# Editing an antibody against HypA

The binder, an antibody Fv, covers a patch of the archaeal hydrogenase maturation factor HypA where loops meet strands and helices, and exposed hydrophobic side chains lie among charged ones. All structures and effects here are computed predictions, and real binding may differ.

Target: MHEYGVAMEVYKAVMDAASKNDAIRVISIYLELGELTHINSEQLSFCFEIIAKESLAEGADLNIMQIPPTIKCKCGYEGVLDSHNSSNCDDTKQYRALSDLALSIVCPECENSLPGLISGREINVRDIKIEVGENA

Starting binder: VH: EVQLQQSGPELVKPGASVKMSCKASGYNILLSVMHWNKQSHGKSLEWIGYILPSKGKAGYNHKFKGKATLTVDKSSSTAYMDVRTLTSEDSAVYYCGRDGGPYSNYWGQGTTLTVSS VL: DVLMTQTPLSLPVSLGDQASISCRSSQTIAYSPSQQMLEWYLQKPGQSPKLLIYKASNRYSGVPDRFSGSGSGTDFTLKISRVEAEDLGVYYCFQDYKLPYTFGGGTKLEIK

This is the structural model for those sequences.
Amino acid sequence: MHEYGVAMEVYKAVMDAASKNDAIRVISIYLELGELTHINSEQLSFCFEIIAKESLAEGADLNIMQIPPTIKCKCGYEGVLDSHNSSNCDDTKQYRALSDLALSIVCPECENSLPGLISGREINVRDIKIEVGENA
Amino acid sequence: EVQLQQSGPELVKPGASVKMSCKASGYNILLSVMHWNKQSHGKSLEWIGYILPSKGKAGYNHKFKGKATLTVDKSSSTAYMDVRTLTSEDSAVYYCGRDGGPYSNYWGQGTTLTVSS
Amino acid sequence: DVLMTQTPLSLPVSLGDQASISCRSSQTIAYSPSQQMLEWYLQKPGQSPKLLIYKASNRYSGVPDRFSGSGSGTDFTLKISRVEAEDLGVYYCFQDYKLPYTFGGGTKLEIK
């Protein structure tokens, strides 16, 4: 399951950070999740909950911030890759264009250039909140 | 499947020390914190302290500092509590509990300590 | 230390009754609205405590839905919508927000 594999990587990053700081509990996790990953946030959270059982991260809040795709084109365009340009609301067409490589994305302004993708694929543990114990 | 198996009852004289054990199985103890609690007969629970098995680091409730010492043997997945300079007030049931997050969801069966002259 | 005050100390009920147990902390015990660091435990005679509710309102796996927890800040409540014989015992609230962690004094749920 795609979400399970991602949840495992998030868990490993969290536990590594917790261990380095002598945490006795992980309270909250702040994850940036790119919209182009097409990861279901609810499924990711469920998988994380299962993986985190019996560890310092059990019961932690997984706070997911969705990050929209942004592009930058040599023509000067810089902006969110806006699905509203597709009035039919068919994200499948846009998804197929984005599922290949960033080079398949066409700039909405000039249409003759392949813009660079600058956000939207993140899977990034931005921050964690932990409790540390008193020294003996 | 997770189990915390505690050592058997102890009957000891005042002034002695006792070492009790809590053997963990069914999970990796290096991933979570272990807590110890005391319950005197007919009374509420008192939190004694924690041990972080991955580091061997312990922290104590100030009421038990100098009275209790928490250690762990990683190779046997066993936590220990030493209680020193025993008095009748130390007579209680002592529990170990696993806490991997905001709640302890597994407790040992308890070790009954009786301090009697 | 955070003082946890439970009321009542004894709660006699008939089977099938609704029961309500209060726990008040001497200070706020939350990191955020979703992180209310208050647990409820049930200790049946001769047994170790068992977790019922964590973070004030979340039922632990396998706990019947007749148990519900509520509250925030300093005032917390455990409710049992229809008491059964297996629910009898002593209920403890517990805060794990500030060291040293502390338990309430307990509430004995018993038959009238």

H: and L: mark the binder's heavy and light chains, each numbered sequentially; unprefixed residues are the target's. Each trial edits the baseline, the best design so far.

## Trial 1: H:L52→W and L:L99→Q

Q: H:L52 in CDR-H2 rests on D22, and L:L99 in CDR-L3 on G133 and E134. What happens with tryptophan and glutamine?

A: The design ranks far worse, and no reliable pose emerges. Added bulk or lost hydrophobic packing could be responsible.

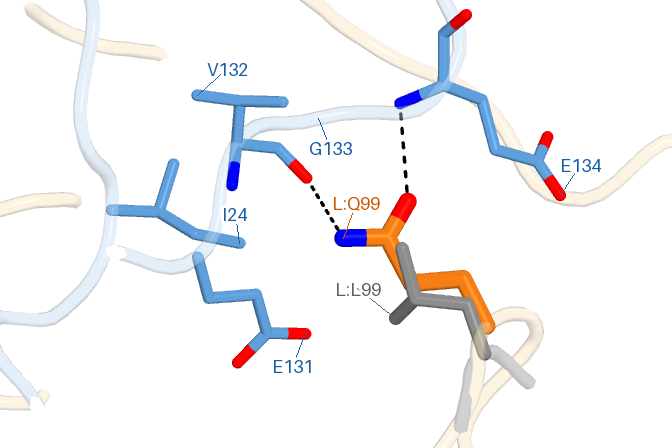
L:L99→Q near G133 and E134, with the old side chain gray, the new one orange and target residues blue. The close-ups each come from a single predicted structure, whose polar contacts are dashed; only those that persist from model to model count as bonds in the text.

## Trial 2: H:P102→Y and H:Y103→G

Q: In CDR-H3, H:P102 packs against R25 and H:Y103 hydrogen-bonds to E58. What if the tyrosine moves back one place, leaving glycine behind?

A: The ranking hardly changes, so the baseline stays. H:Y102 takes over the E58 contacts, apparently compensating for H:G103, which makes none. L:Y101 loses its hydrogen bond to R25.

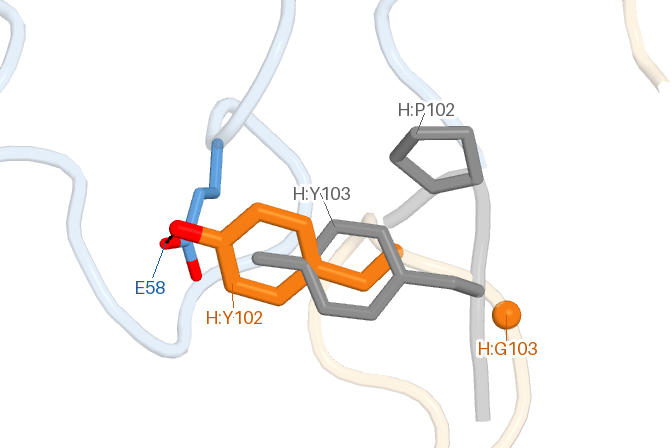
H:P102→Y and H:Y103→G near E58, with the old binder overlaid on the new pose.

## Trial 3: L:Q35→M

Q: L:Q35 in CDR-L1 packs against I27 and D61, hydrogen-bonding to the former's backbone and to the latter. How does methionine fare?

A: It comes out behind in the prediction, with an uncertain pose. Methionine has similar reach but lacks the amide that these bonds probably need.

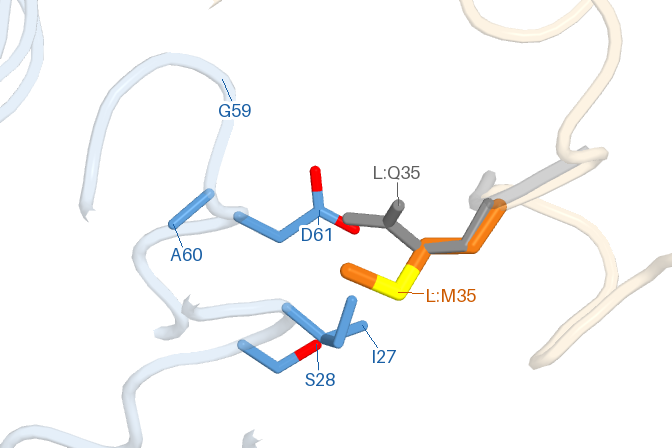
L:Q35→M near I27 and D61, overlaid on the earlier design's pose.

## Trial 4: H:G56→D and L:D96→E

Q: H:G56 in CDR-H2 has no lasting target contact, while L:D96 in CDR-L3 holds R25 through a salt bridge, packing and a backbone hydrogen bond. What do aspartate and glutamate bring?

A: The predicted effect is strongly positive, and both edits enter the baseline. H:D56 stays off the target, and L:E96 keeps the R25 contacts. Elsewhere, H:K55 now packs against S19, H:P102 against E58, and H:Y103 hydrogen-bonds to E49. The longer acid may let the binder settle better, but neither edit can be credited alone.

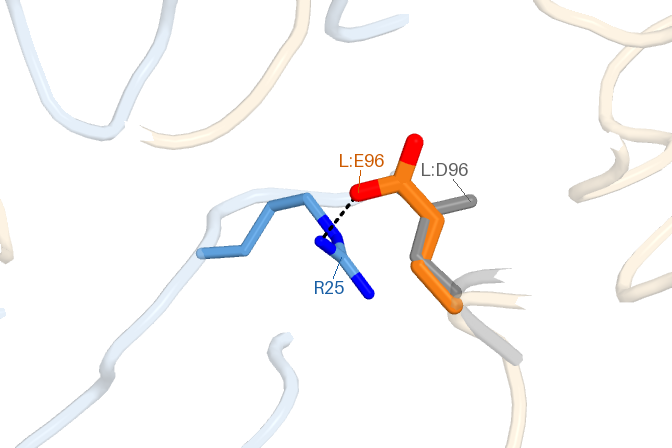
L:D96→E beside R25.

## Trial 5: H:L31→W

Q: H:L31 in CDR-H1 lies against S55 and shares a backbone hydrogen bond with L56. What does tryptophan do here?

A: It is expected to hurt badly, and the binder cannot be placed with confidence. The large ring may crowd a spot where the backbones must approach closely.

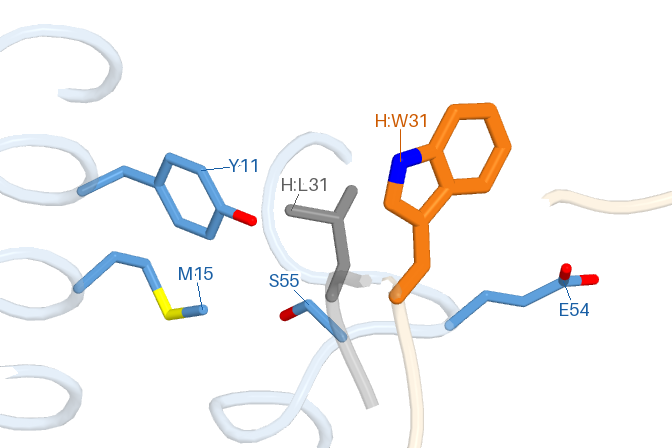
H:L31→W near Y11, M15, E54 and S55.

## Trial 6: H:V33→A

Q: H:V33 in CDR-H1 packs against I24 and L56. What follows from shortening it to alanine?

A: The variant falls far behind in the prediction and has no dependable pose. Alanine probably leaves a gap beside these hydrophobic residues.

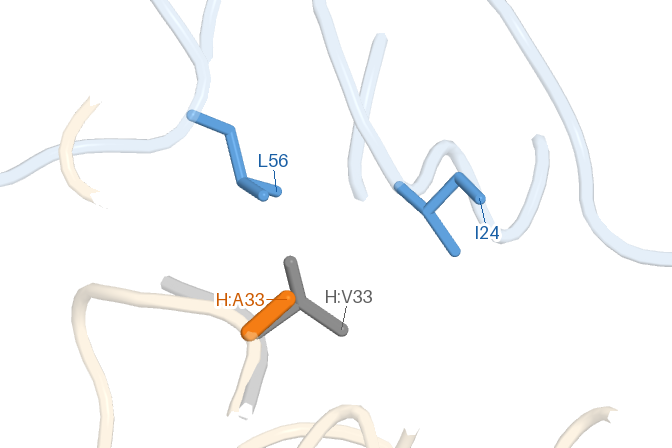
H:V33→A near I24 and L56, overlaid on the earlier design's pose.

## Trial 7: H:G59→S

Q: H:G59 in CDR-H2 only grazes A136. How is serine received?

A: The predicted effect is strongly negative, leaving the pose unresolved. So faint a contact does not explain this; the site may need glycine's small size or backbone freedom.

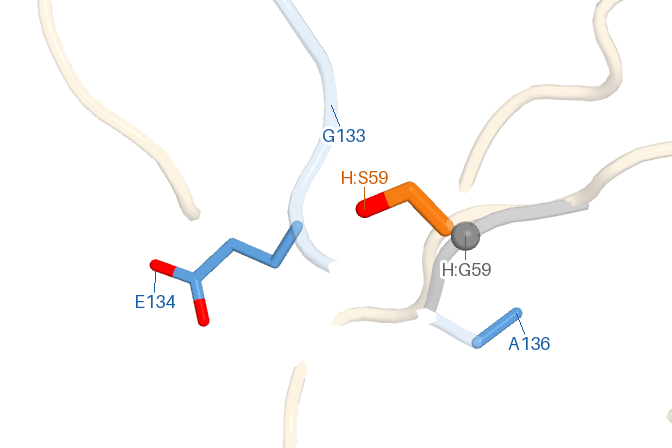
H:G59→S near G133, E134 and A136, overlaid on the earlier design's pose.

## Trial 8: H:Y50→F

Q: H:Y50 in CDR-H2 leans on I24 and G133. What happens without its hydroxyl?

A: Phenylalanine ranks much worse and yields no trustworthy pose. The hydroxyl had no hydrogen bond to the target, so the contacts leave this unexplained.

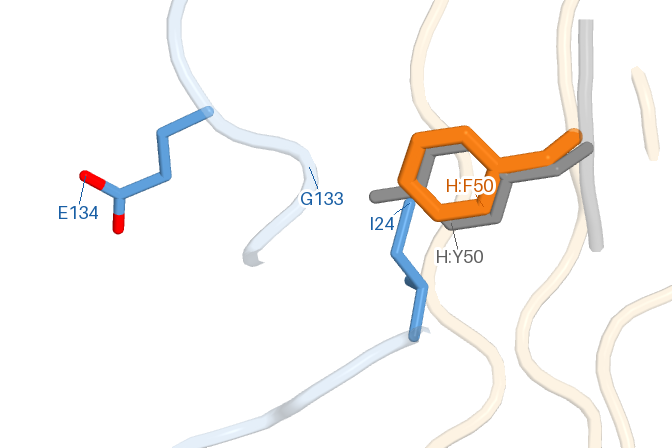
H:Y50→F near I24, G133 and E134.

## Trial 9: H:L31→V and H:K57→A

Q: H:L31 meets S55 and the L56 backbone, and H:K57 in CDR-H2 forms a salt bridge with D22. What if both shrink?

A: The prediction is about level, and the baseline is kept. H:V31 preserves leucine's contacts and adds M15, while H:A57 lets go of D22. H:Y27 gains packing on E54; H:L52 and H:K55 lose theirs on D22 and S19. The salt bridge may be dispensable, or the gains may offset it.

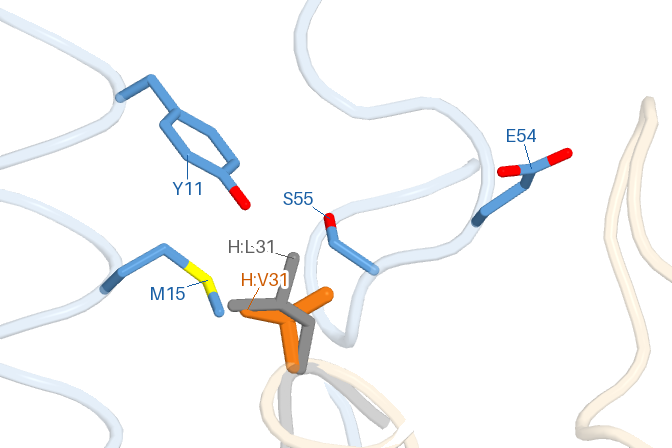
H:L31→V near Y11, M15, E54 and S55.

## Trial 10: H:K55→N and H:Y103→R

Q: H:K55 in CDR-H2 bonds to the S19 backbone and pairs with D22. H:Y103 spans E49, K53 and E58. How do asparagine and arginine compare?

A: Together they rank worse. H:N55 only hydrogen-bonds to D22. H:R103 gains a salt bridge with E58 but leaves E49 and K53, and H:S104 releases E54. The new charge pair seemingly cannot repay these losses.

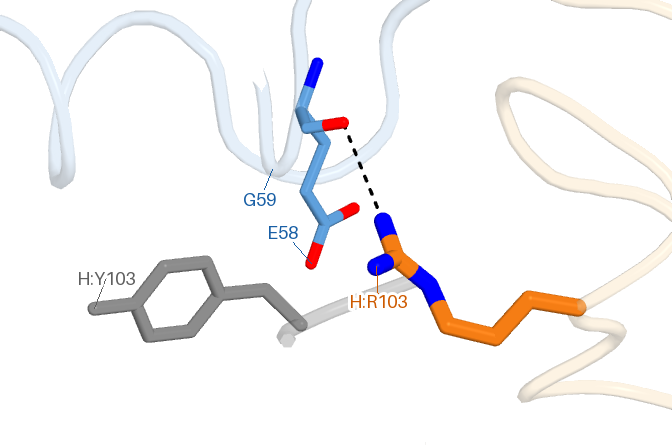
H:Y103→R near E58 and G59, with the old binder overlaid on the new pose.

## Trial 11: H:L52→V

Q: H:L52 packs against D22. What is the effect of valine?

A: It comes out far behind in the prediction. H:V52 merely brushes I24. Since trial 9 shed the D22 packing without evident cost, leucine's shape may matter more than that contact, which would also fit trial 1.

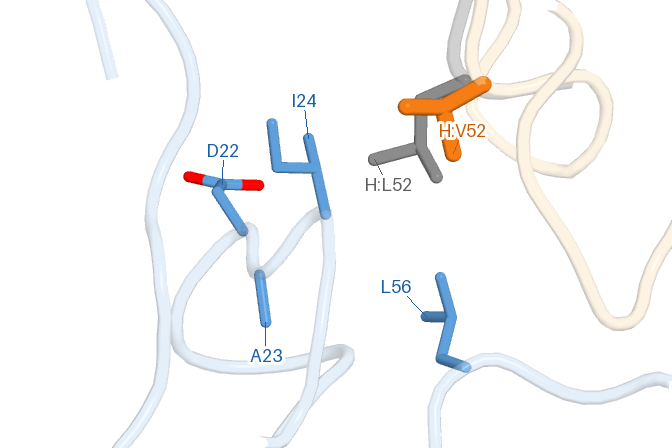
H:L52→V near D22, A23, I24 and L56.

## Trial 12: H:D99→L

Q: In the current baseline, H:D99 in CDR-H3 forms a salt bridge with R25. What does leucine change?

A: The edit is expected to help and joins the baseline. H:L99 has no persistent target contact. H:Y27 and H:L31 gain packing on E54, while H:S104 loses it, H:V33 leaves L56 and H:L52 leaves D22. The benefit is probably indirect: with L:E96 already pairing with R25, a second acid may be unnecessary and costly to bury.

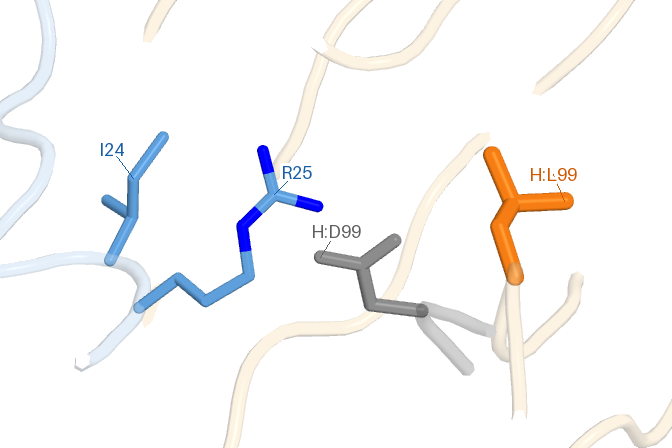
H:D99→L near I24 and R25.

## Trial 13: H:P102→Y and L:Q35→M

Q: H:P102 now rests on E58 and G59, and L:Q35 hydrogen-bonds to D61 and the backbones of I27 and G59. How do tyrosine and methionine fare together?

A: The predicted effect is negative. H:Y102 makes a backbone hydrogen bond to E58, and H:Y27 slips off E54. L:M35 still packs against I27 and D61 but forms no hydrogen bonds. Given trial 3, the missing amide is the likelier cause.

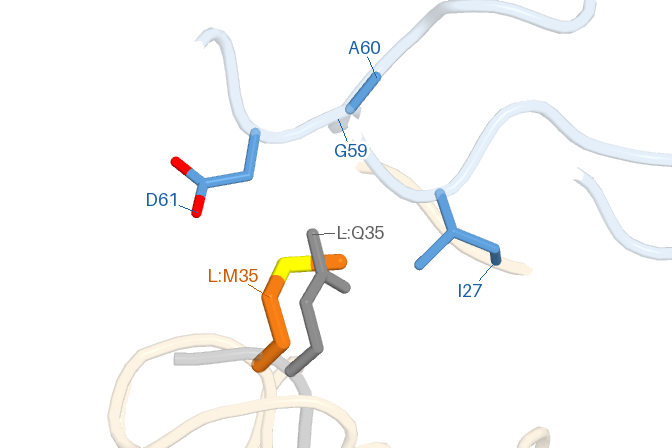
L:Q35→M near I27, G59, A60 and D61.

## Trial 14: L:L99→N

Q: L:L99 covers G133 and E134. What does a small polar side chain do there?

A: Asparagine ranks about the same and is not carried forward. It scarcely reaches E134, and H:S32 loses its packing on S55. Leucine here seems to contribute little, which casts suspicion on H:L52→W in trial 1.

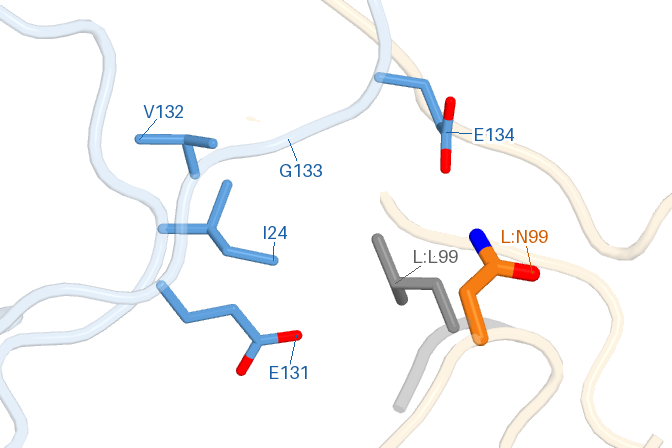
L:L99→N near G133 and E134.

## Trial 15: H:L31→Y and H:K55→V

Q: H:L31 contacts E54, S55 and the L56 backbone, while H:K55 engages S19 and D22. What comes of tyrosine and valine?

A: The pair is expected to hurt. H:Y31 keeps S55 and the backbone bond but loses E54, and H:V55 hardly meets D22. H:L52 and H:K57 gain packing, while H:Y27 and H:S32 lose theirs. Either the ring's bulk or the missing lysine could account for the drop.

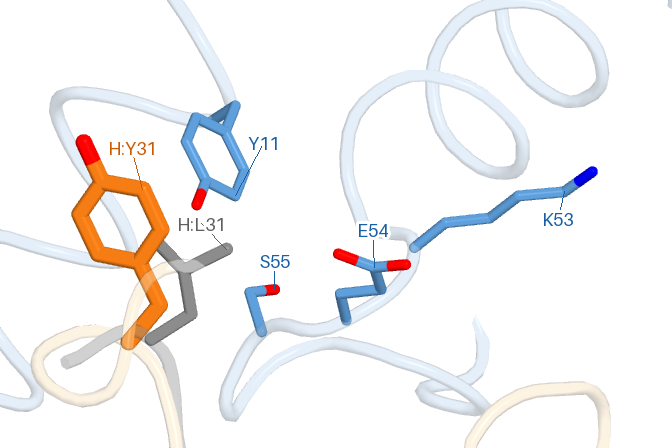
H:L31→Y near Y11, K53, E54 and S55.

## The overall best design

The design from trial 12 carries H:G56→D, H:D99→L and L:D96→E. It ranks far better than the start, with a confidently predicted interface.

Final binder: VH: EVQLQQSGPELVKPGASVKMSCKASGYNILLSVMHWNKQSHGKSLEWIGYILPSKDKAGYNHKFKGKATLTVDKSSSTAYMDVRTLTSEDSAVYYCGRLGGPYSNYWGQGTTLTVSS VL: DVLMTQTPLSLPVSLGDQASISCRSSQTIAYSPSQQMLEWYLQKPGQSPKLLIYKASNRYSGVPDRFSGSGSGTDFTLKISRVEAEDLGVYYCFQEYKLPYTFGGGTKLEIK

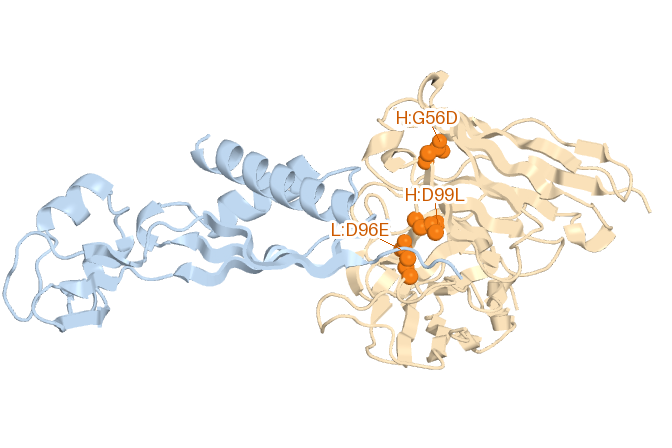
The final complex, with the target pale blue, the binder pale orange and side chains that differ from the start as orange spheres.

## What HypA wants from a binder

Around I24 and L56, the predictions favor closely fitted side chains: H:V33, H:Y50 and H:L52, with a modest aliphatic residue at H:31 and glycine at H:59. They disfavor tryptophan at H:31 and even small departures at the other positions.

Among polar contacts, they favor the amide of L:Q35 for D61 and the nearby backbone, and a tyrosine in CDR-H3 for E58. Lysine at H:55, reaching S19 and D22, also looks preferable, although it was only replaced alongside other edits. R25 is held by L:Y101 and L:E96, the latter introduced together with H:D56, and leucine is favored over another acid at H:99.

L:99, and perhaps H:57, appear more forgiving. Overall, the predictions favor preserving snug packing and backbone hydrogen bonds over collecting extra salt bridges.